# Swapping residues in a nanobody against an Arthrobacter PASTA domain-containing protein

Target sequence: MAAAAPTAAAIIPATAVIPANVVGMNAEALDDELSLLGFKKVIYNSDTGKTVLLLSNWTVTGIDNAGAEQAVDKAVVVHVTK

Starting nanobody: QVQLQESGGGLEQPGGSLRLSCATSGVTSPIYAQGWYRQAPGKQRELVATFILDEPTEYADFVEGRFTISRDNAKNTVYLQMNGLRPEDTAVYYCHALIAYGNVHSAMRYWGQGTQVTVSS

Folding the sequences together gives this model.
């Protein structure tokens, strides 16, 4: 193979940097940002033990691995409260 | 695995009607919320209407009674009946779902691929 010339088809898992400084954001807004960055799986964990039913009603309290580069097909874990 | 497939978009005149459909497959966990968002060019995606488990259905204020969300559980399909269409309703409409992940305190958000609605004379 011509080792120097990558093709677009060979770049399947991309990475993106998990946003930092997200505490206090509306969870819906953070979900939009993560989608634009290419993250395909986002898990929302409730700090209160209540079920996360509608993201716009929730406020971000944390995000795992903030600032780290991560494969976009790996789940991002977001912590939320009402 | 989970797939949401929208249909029913198209071109319509102001005051006209469209009915959007969202067929759902691959769901093995409880659905916490399911409904519709929209995104116009240059704007953020915004809620239109959604079913919420054990809660009243929620509609965005801009709907103003013109749209009605409904579902047919036998067909695993959610609908958006859009009446009184206006040019500002022009957008890509996305089906969404928020589905239990692991336990009742965790959920994952899913999106369909979108269906275009265009309202112009």
């Amino acid at each position: 193979m011509a080792a120097a010339a990558p093709t677009a088809a060979a770049i399947i898992p991309a990475t993106a940097v998990i946003p930092a400084n997200v505490v206090g954001m509306n969870a819906e807004a953070l979900d939009d940002e993560l989608s634009l960055l290419g993250f395909k799986k986002v898990i929302y964990n409730s700090d209160t033990g209540k079920t996360v039913l509608l993201l716009s009603n929730w406020t971000v309290t944390g995000i795992d691995n903030a600032g780290a580069e991560q494969a976009v097909d790996k789940a991002v874990v977001v912590h939320v409260t009402k | 695995q989970v797939q949401l497939q929208e249909s029913g978009g198209g071109l319509e005149q102001p005051g006209g009607s469209l009915r959007l459909s969202c067929a759902t497959s691959g769901v093995t966990s409880p659905i916490y919320a399911q409904g519709w968002y929209r995104q116009a060019p240059g704007k953020q995606r915004e809620l239109v209407a959604t079913f919420i488990l054990d809660e009243p259905t929620e509609y965005a204020d801009f709907v103003e009674g013109r749209f009605t969300i409904s579902r047919d559980n036998a067909k695993n399909t959610v609908y958006l009946q859009m009446n009184g269409l206006r040019p500002e309703d022009t957008a890509v409409y996305y089906c969404h779902a928020l589905i239990a992940y692991g336990n009742v305190h965790s959920a994952m958000r899913y999106w369909g691929q979108g269906t275009q609605v265009t309202v112009s004379s």

The site on the target, a PASTA domain-containing protein from Arthrobacter, includes a strand from Lys41 to Ser46, a loop leading into hydrophobic Val52, Leu53, Leu54 and Leu55, and a helix bearing acidic Glu28, Asp31 and Asp32. The starting nanobody lays its third binding loop, CDR3, along the strand, while CDR1 and CDR2 meet the target around Leu53. Numbering is sequential along each chain.

All structures and outcomes here are computational estimates, and none has been measured. Each mutant is made from, and compared with, the best design so far, called the baseline.

## Isoleucine in place of Glu58

Problem: What happens when this acidic CDR2 residue becomes hydrophobic?

Solution: The mutant comes out ahead in the prediction and becomes the baseline. Both side chains only graze target Leu54, so the contacts do not explain the gain.

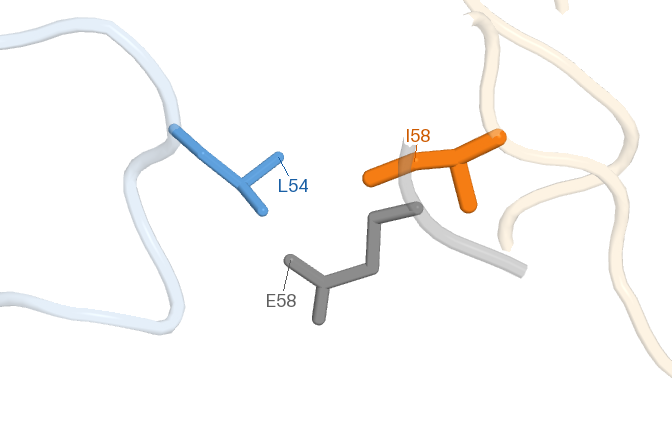
Isoleucine (orange) in place of Glu58 (gray), with target Leu54 (blue). Each close-up shows one of several predicted models, with close polar atoms joined by dashes; the text goes by what most predictions agree on, which may be fewer bonds.

## Tryptophan in place of Arg109

Problem: How does an aromatic ring compare with a positive charge here in CDR3?

Solution: Tryptophan is far inferior by the score. Arginine forms a salt bridge with target Asp31 and rests against target Leu55, whereas the mutant cannot be placed reliably. Lost charge and added bulk may both contribute.

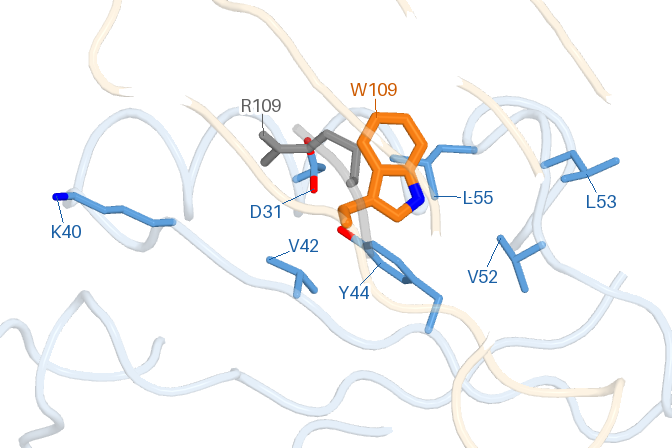
Tryptophan in place of Arg109, with target Asp31, Val42, Tyr44 and Leu55.

## Leucine in place of Ser106

Problem: What does a larger, nonpolar side chain do at this CDR3 position?

Solution: It puts the mutant far behind in the prediction, with no dependable binding arrangement. Serine hydrogen-bonds to target Asn45, which leucine's side chain cannot do, and leucine may also crowd the strand.

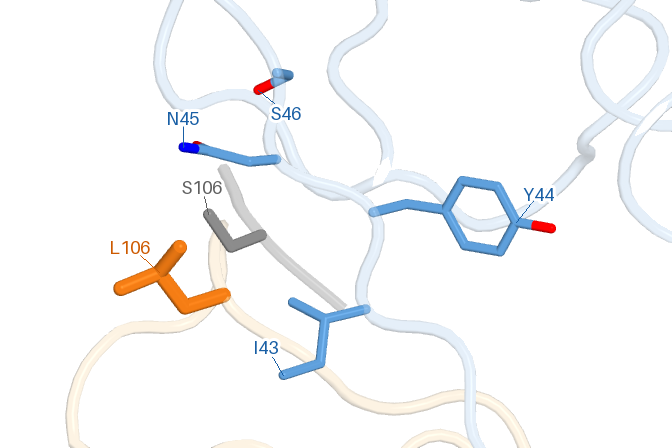
Leucine in place of Ser106, with target Ile43 through Ser46.

## Aspartate in place of Leu98, asparagine in place of Arg109

Problem: How does CDR3 fare with these two short, polar residues?

Solution: The pair is far inferior by the score, and its position on the target is uncertain. Binder Leu98 lies against target Val52, Leu53 and Leu55, where a charge is probably costly to bury. Asparagine also cannot reproduce the salt bridge to target Asp31. The two effects are not separated.

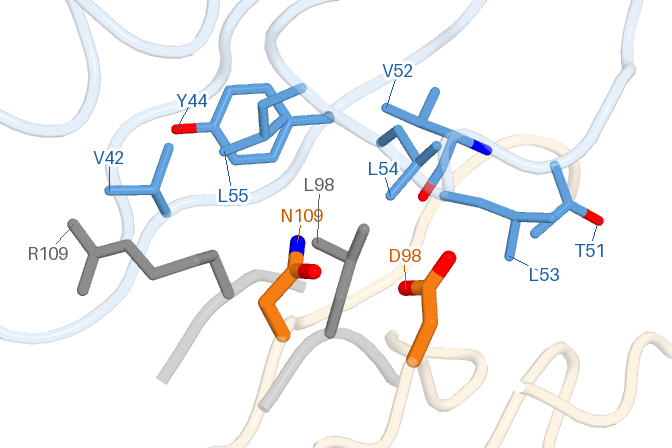
Aspartate in place of Leu98 and asparagine in place of Arg109, with target Tyr44, Val52, Leu53 and Leu55.

## Asparagine in place of Val104, leucine in place of His105

Problem: What follows from swapping these CDR3 neighbors together?

Solution: The mutant comes out far behind in the prediction. In the baseline, the Val104 backbone hydrogen-bonds to target Thr51, while His105 bonds backbone to backbone with target Ser46 and touches target Gly49. The mutant yields no trustworthy complex, perhaps because the swaps alter the loop's shape.

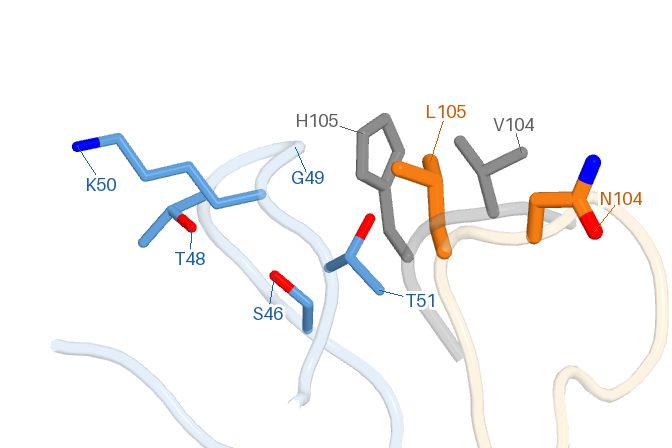
Asparagine in place of Val104 and leucine in place of His105, with target Ser46, Gly49 and Thr51.

## Leucine in place of Tyr32, methionine in place of Leu98, serine in place of His105

Problem: How does this CDR1 swap fare alongside two in CDR3?

Solution: The combination is superior by the score, and all three swaps enter the baseline. Binder Leu32 keeps target Thr51 but gives up target Leu53. Met98 retains target Leu55 from the hydrophobic patch, and Ser105 preserves the contacts with target Ser46 and Gly49. These contacts do not explain the gain, and no single swap can be credited here.

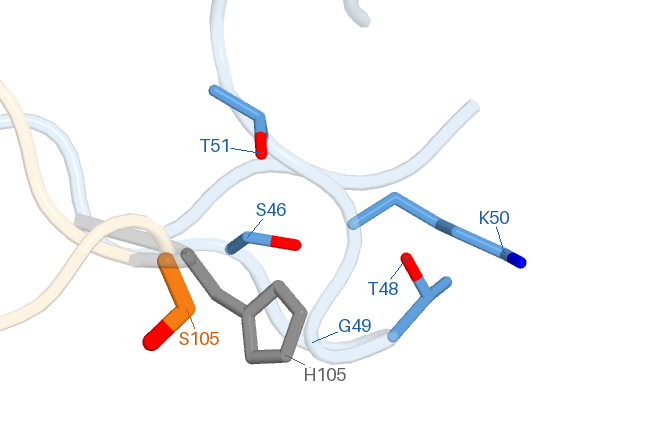
Serine in place of His105, with target Ser46, Gly49 and Lys50.

## Threonine in place of Ala33

Problem: What does a slightly larger, branched residue do in CDR1?

Solution: Threonine comes out ahead in the prediction and is kept. Alanine scarcely reaches target Leu53, while threonine sits against it, plausibly filling a small gap. Elsewhere, binder Trp111 gains a hydrogen bond to target Ser35.

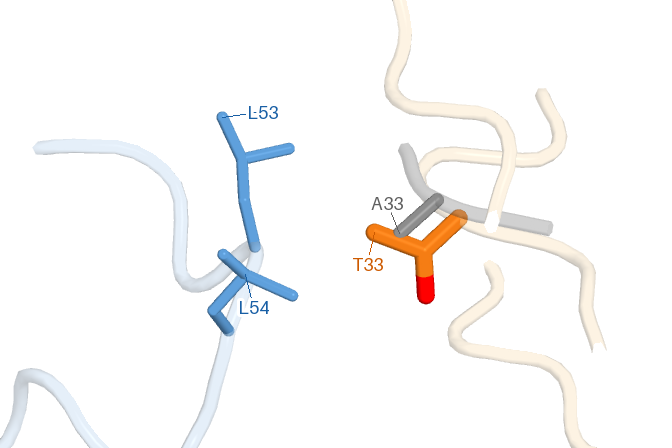
Threonine in place of Ala33, with target Leu53 and Leu54.

## Glutamine in place of Leu32, lysine in place of Tyr101

Problem: What is the effect of greater polarity at these CDR1 and CDR3 positions?

Solution: By the score, the mutant is far inferior. Glutamine still meets target Thr51, but lysine only brushes target Ile43, which tyrosine had covered. Binder Met98 also loses target Leu55, and Trp111 its bond to target Ser35. Poorer hydrophobic packing is a likely cause, though neither swap is tested alone.

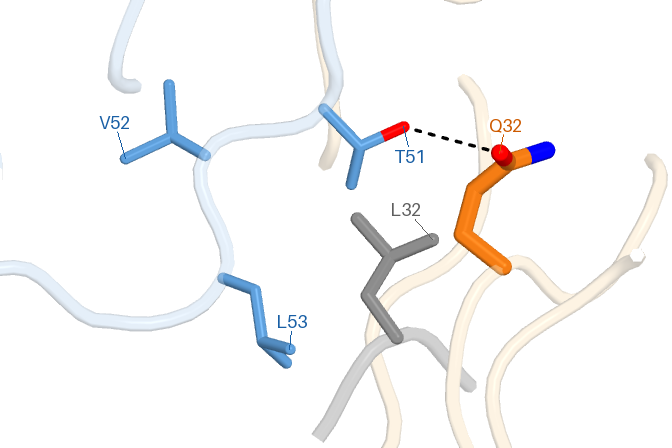
Glutamine in place of Leu32, with target Thr51, Val52 and Leu53.

## Tryptophan in place of Ile52

Problem: How does a bigger hydrophobic residue fare in CDR2?

Solution: It comes out far behind in the prediction. Isoleucine nestles against target Leu53 and Leu54, while tryptophan keeps only the former, and binder Trp111 loses its bond to target Ser35. The broad ring probably fits this leucine pair less well.

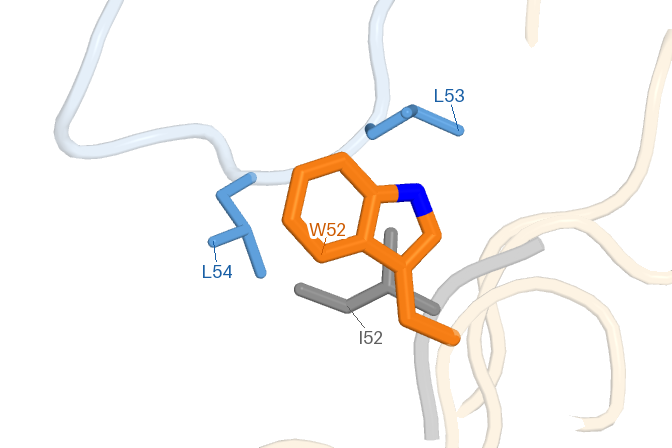
Tryptophan in place of Ile52, with target Leu53 and Leu54.

## Asparagine in place of Thr33, valine in place of Thr50, alanine in place of Ser105

Problem: What comes of one swap in each binding loop?

Solution: The mutant is about level in the prediction, so the baseline stays. Asparagine trades packing against target Leu53 for a hydrogen bond to its backbone. Valine loses a faint contact with target Leu54, and alanine retains target Ser46 and Gly49. Binder Arg109 shifts from target Ser35 and Val42 to target Leu55 and a salt bridge with Glu28. Gains and losses may cancel.

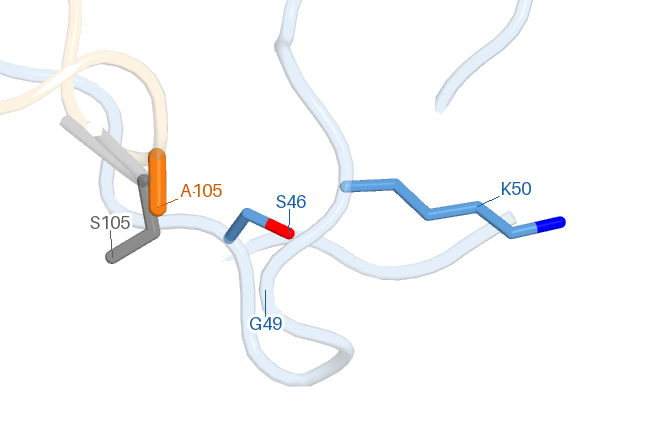
Alanine in place of Ser105, with target Ser46, Gly49 and Lys50.

## Leucine in place of Ala107

Problem: What happens when this CDR3 methyl group grows into a branched chain?

Solution: The result is far inferior by the score, and no convincing complex emerges. Alanine pairs its backbone with that of target Tyr44, an approach that may leave little room for leucine.

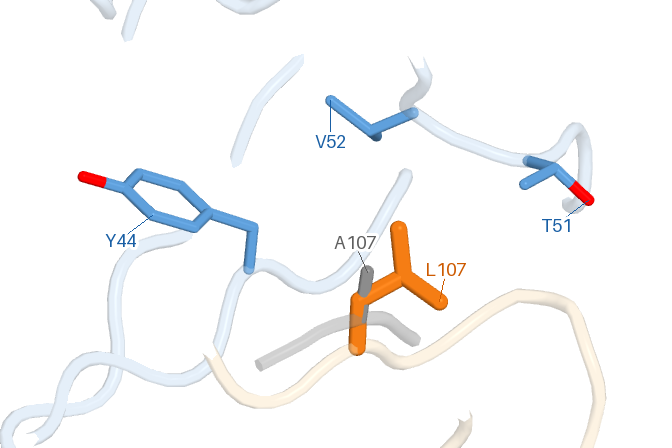
Leucine in place of Ala107, with target Tyr44, Thr51 and Val52.

## Phenylalanine in place of Ser105

Problem: How does CDR3 respond to an aromatic ring here?

Solution: The mutant comes out behind in the prediction. It keeps the backbone bond to target Ser46 and the contact with Gly49, and adds packing against target Lys50. The contacts therefore leave the decline unexplained.

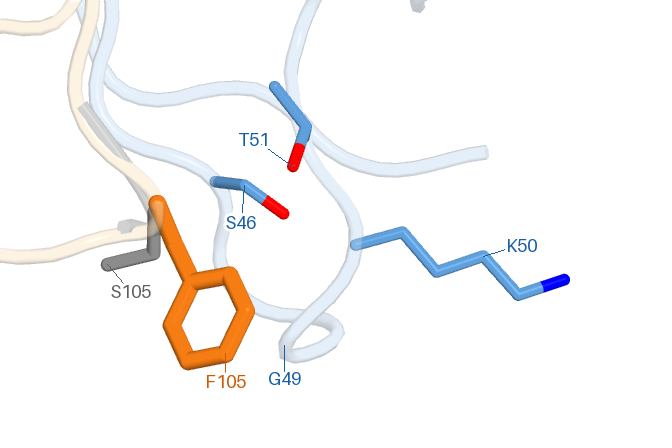
Phenylalanine in place of Ser105, with target Ser46, Gly49 and Lys50.

## Glycine in place of Ser106

Problem: What does removing this CDR3 side chain do?

Solution: Glycine is inferior by the score. It only skims target Tyr44 and Asn45, losing serine's hydrogen bond to the latter, and binder Ser105 loses its backbone bond to target Ser46. Since leucine also falls behind, serine seems to offer a useful combination of small size and a hydroxyl.

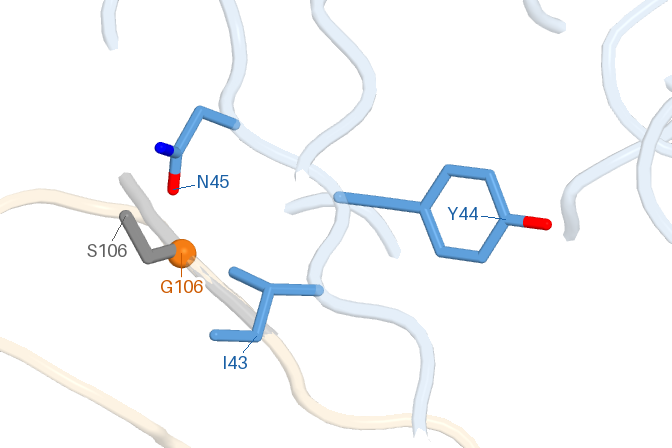
Glycine in place of Ser106, with target Ile43, Tyr44 and Asn45.

## Arginine in place of Ser105, tyrosine in place of Ser106, glycine in place of Ala107

Problem: What happens when three consecutive CDR3 residues change?

Solution: The mutant lands far behind in the prediction and has no reliable placement. The original residues hydrogen-bond to target Ser46, Asn45 and Tyr44, respectively. Two bulky side chains beside a flexible glycine may disrupt this pairing.

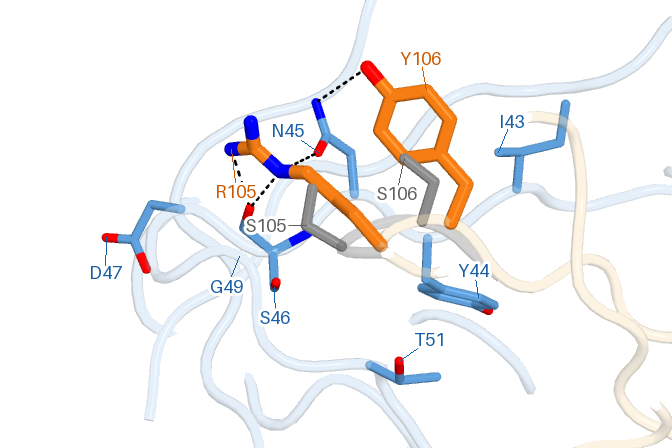
Arginine in place of Ser105 and tyrosine in place of Ser106, with target Tyr44, Asn45 and Ser46.

## Isoleucine in place of Leu53, glutamate in place of Ile58

Problem: How does the binder's CDR2 fare with a leucine isomer and its original glutamate?

Solution: The pair comes out ahead in the prediction and joins the baseline. Binder Ile53 lightly touches target Leu53, where its predecessor had no lasting contact, and position 58 still grazes target Leu54. Such faint contacts explain little, but the design evidently does not depend on the earlier isoleucine at 58.

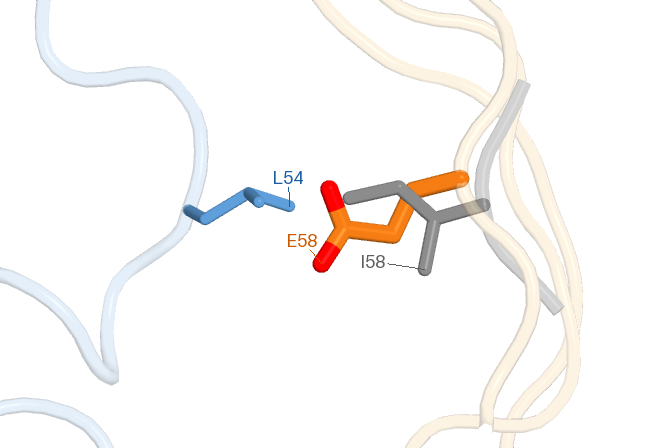
Glutamate in place of Ile58, with target Leu54.

## Threonine in place of both Ile52 and Arg109

Problem: What does threonine do at these CDR2 and CDR3 positions?

Solution: The double mutant is far inferior by the score. Thr52 keeps target Leu54 but loses target Leu53. Thr109 retains the backbone bond to target Val42 and contact with Tyr44, but lacks arginine's salt bridge to target Asp31 and hydrogen bond to Ser35.

Binder Arg45 also loses its salt bridge to target Asp32, and binder Thr33 trades packing against target Leu53 for a bond to its backbone. A hydrogen bond gained between binder Tyr37 and target Glu28 apparently cannot compensate.

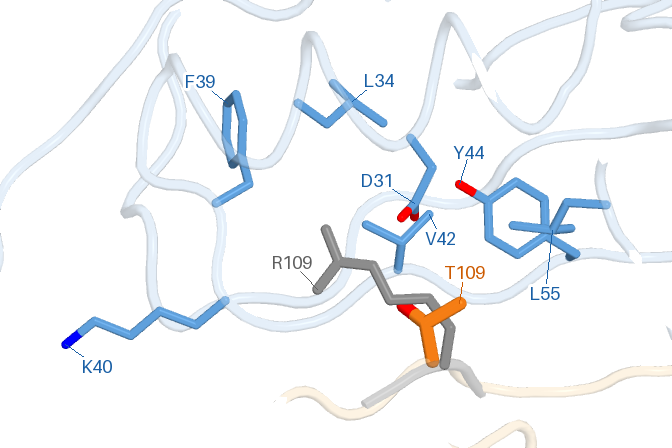
Threonine in place of Arg109, with target Asp31, Val42 and Tyr44.

## Isoleucine in place of Thr33, histidine in place of Ser105

Problem: How does a more hydrophobic CDR1 combine with the original CDR3 histidine?

Solution: This mutant comes out behind in the prediction. Isoleucine still rests against target Leu53. Histidine keeps the contacts with target Ser46 and Gly49 and adds a hydrogen bond to the Gly49 backbone. Nothing in these contacts accounts for the setback.

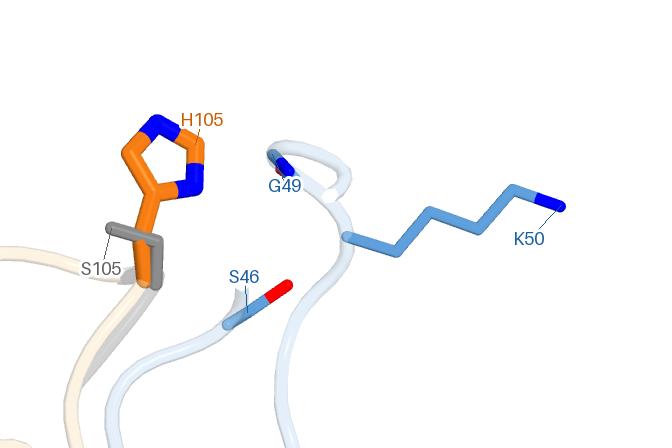
Histidine in place of Ser105, with target Ser46, Gly49 and Lys50.

## What this target wants from a binder

The best design overall: QVQLQESGGGLEQPGGSLRLSCATSGVTSPILTQGWYRQAPGKQRELVATFIIDEPTEYADFVEGRFTISRDNAKNTVYLQMNGLRPEDTAVYYCHAMIAYGNVSSAMRYWGQGTQVTVSS

It carries leucine in place of Tyr32, threonine in place of Ala33, isoleucine in place of Leu53, methionine in place of Leu98 and serine in place of His105. It comes out far ahead of the start in the prediction, with a confidently modelled interface.

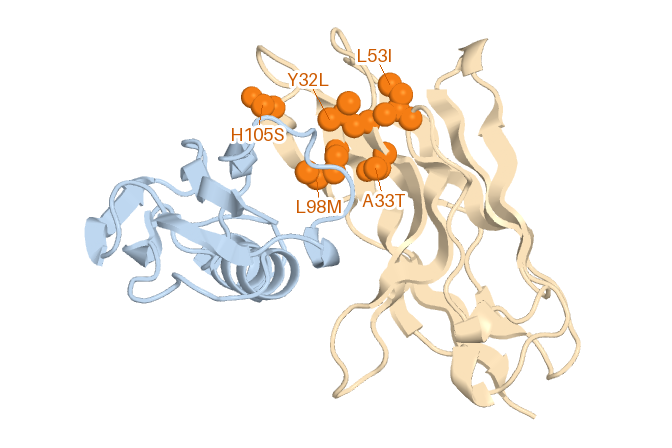
The final complex, with the target pale blue, the binder pale orange and side chains that differ from the start as orange spheres.

Along the target strand, the predictions favor a CDR3 that pairs backbone to backbone through binder positions 105, 107 and 109. They prefer a small residue at 105, serine at 106 and alanine at 107. Binder Tyr101 and Met108 cover target Ile43 alongside.

At the target's loop and hydrophobic patch, they favor moderately sized side chains that supply nonpolar surface: binder Leu32, Thr33, Ile52 and Met98. At the acidic helix they favor positive charge, with binder Arg109 meeting target Asp31 and framework Arg45 meeting target Asp32. Framework Trp111 adds a hydrogen bond to target Asp31.

The predictions disfavor bulk at binder positions 105 to 107, glycine at 106, tryptophan at 52 and the loss of Arg109. Polar or charged swaps at 52, 98 and 101 also look unfavorable, although each is tested only in combination.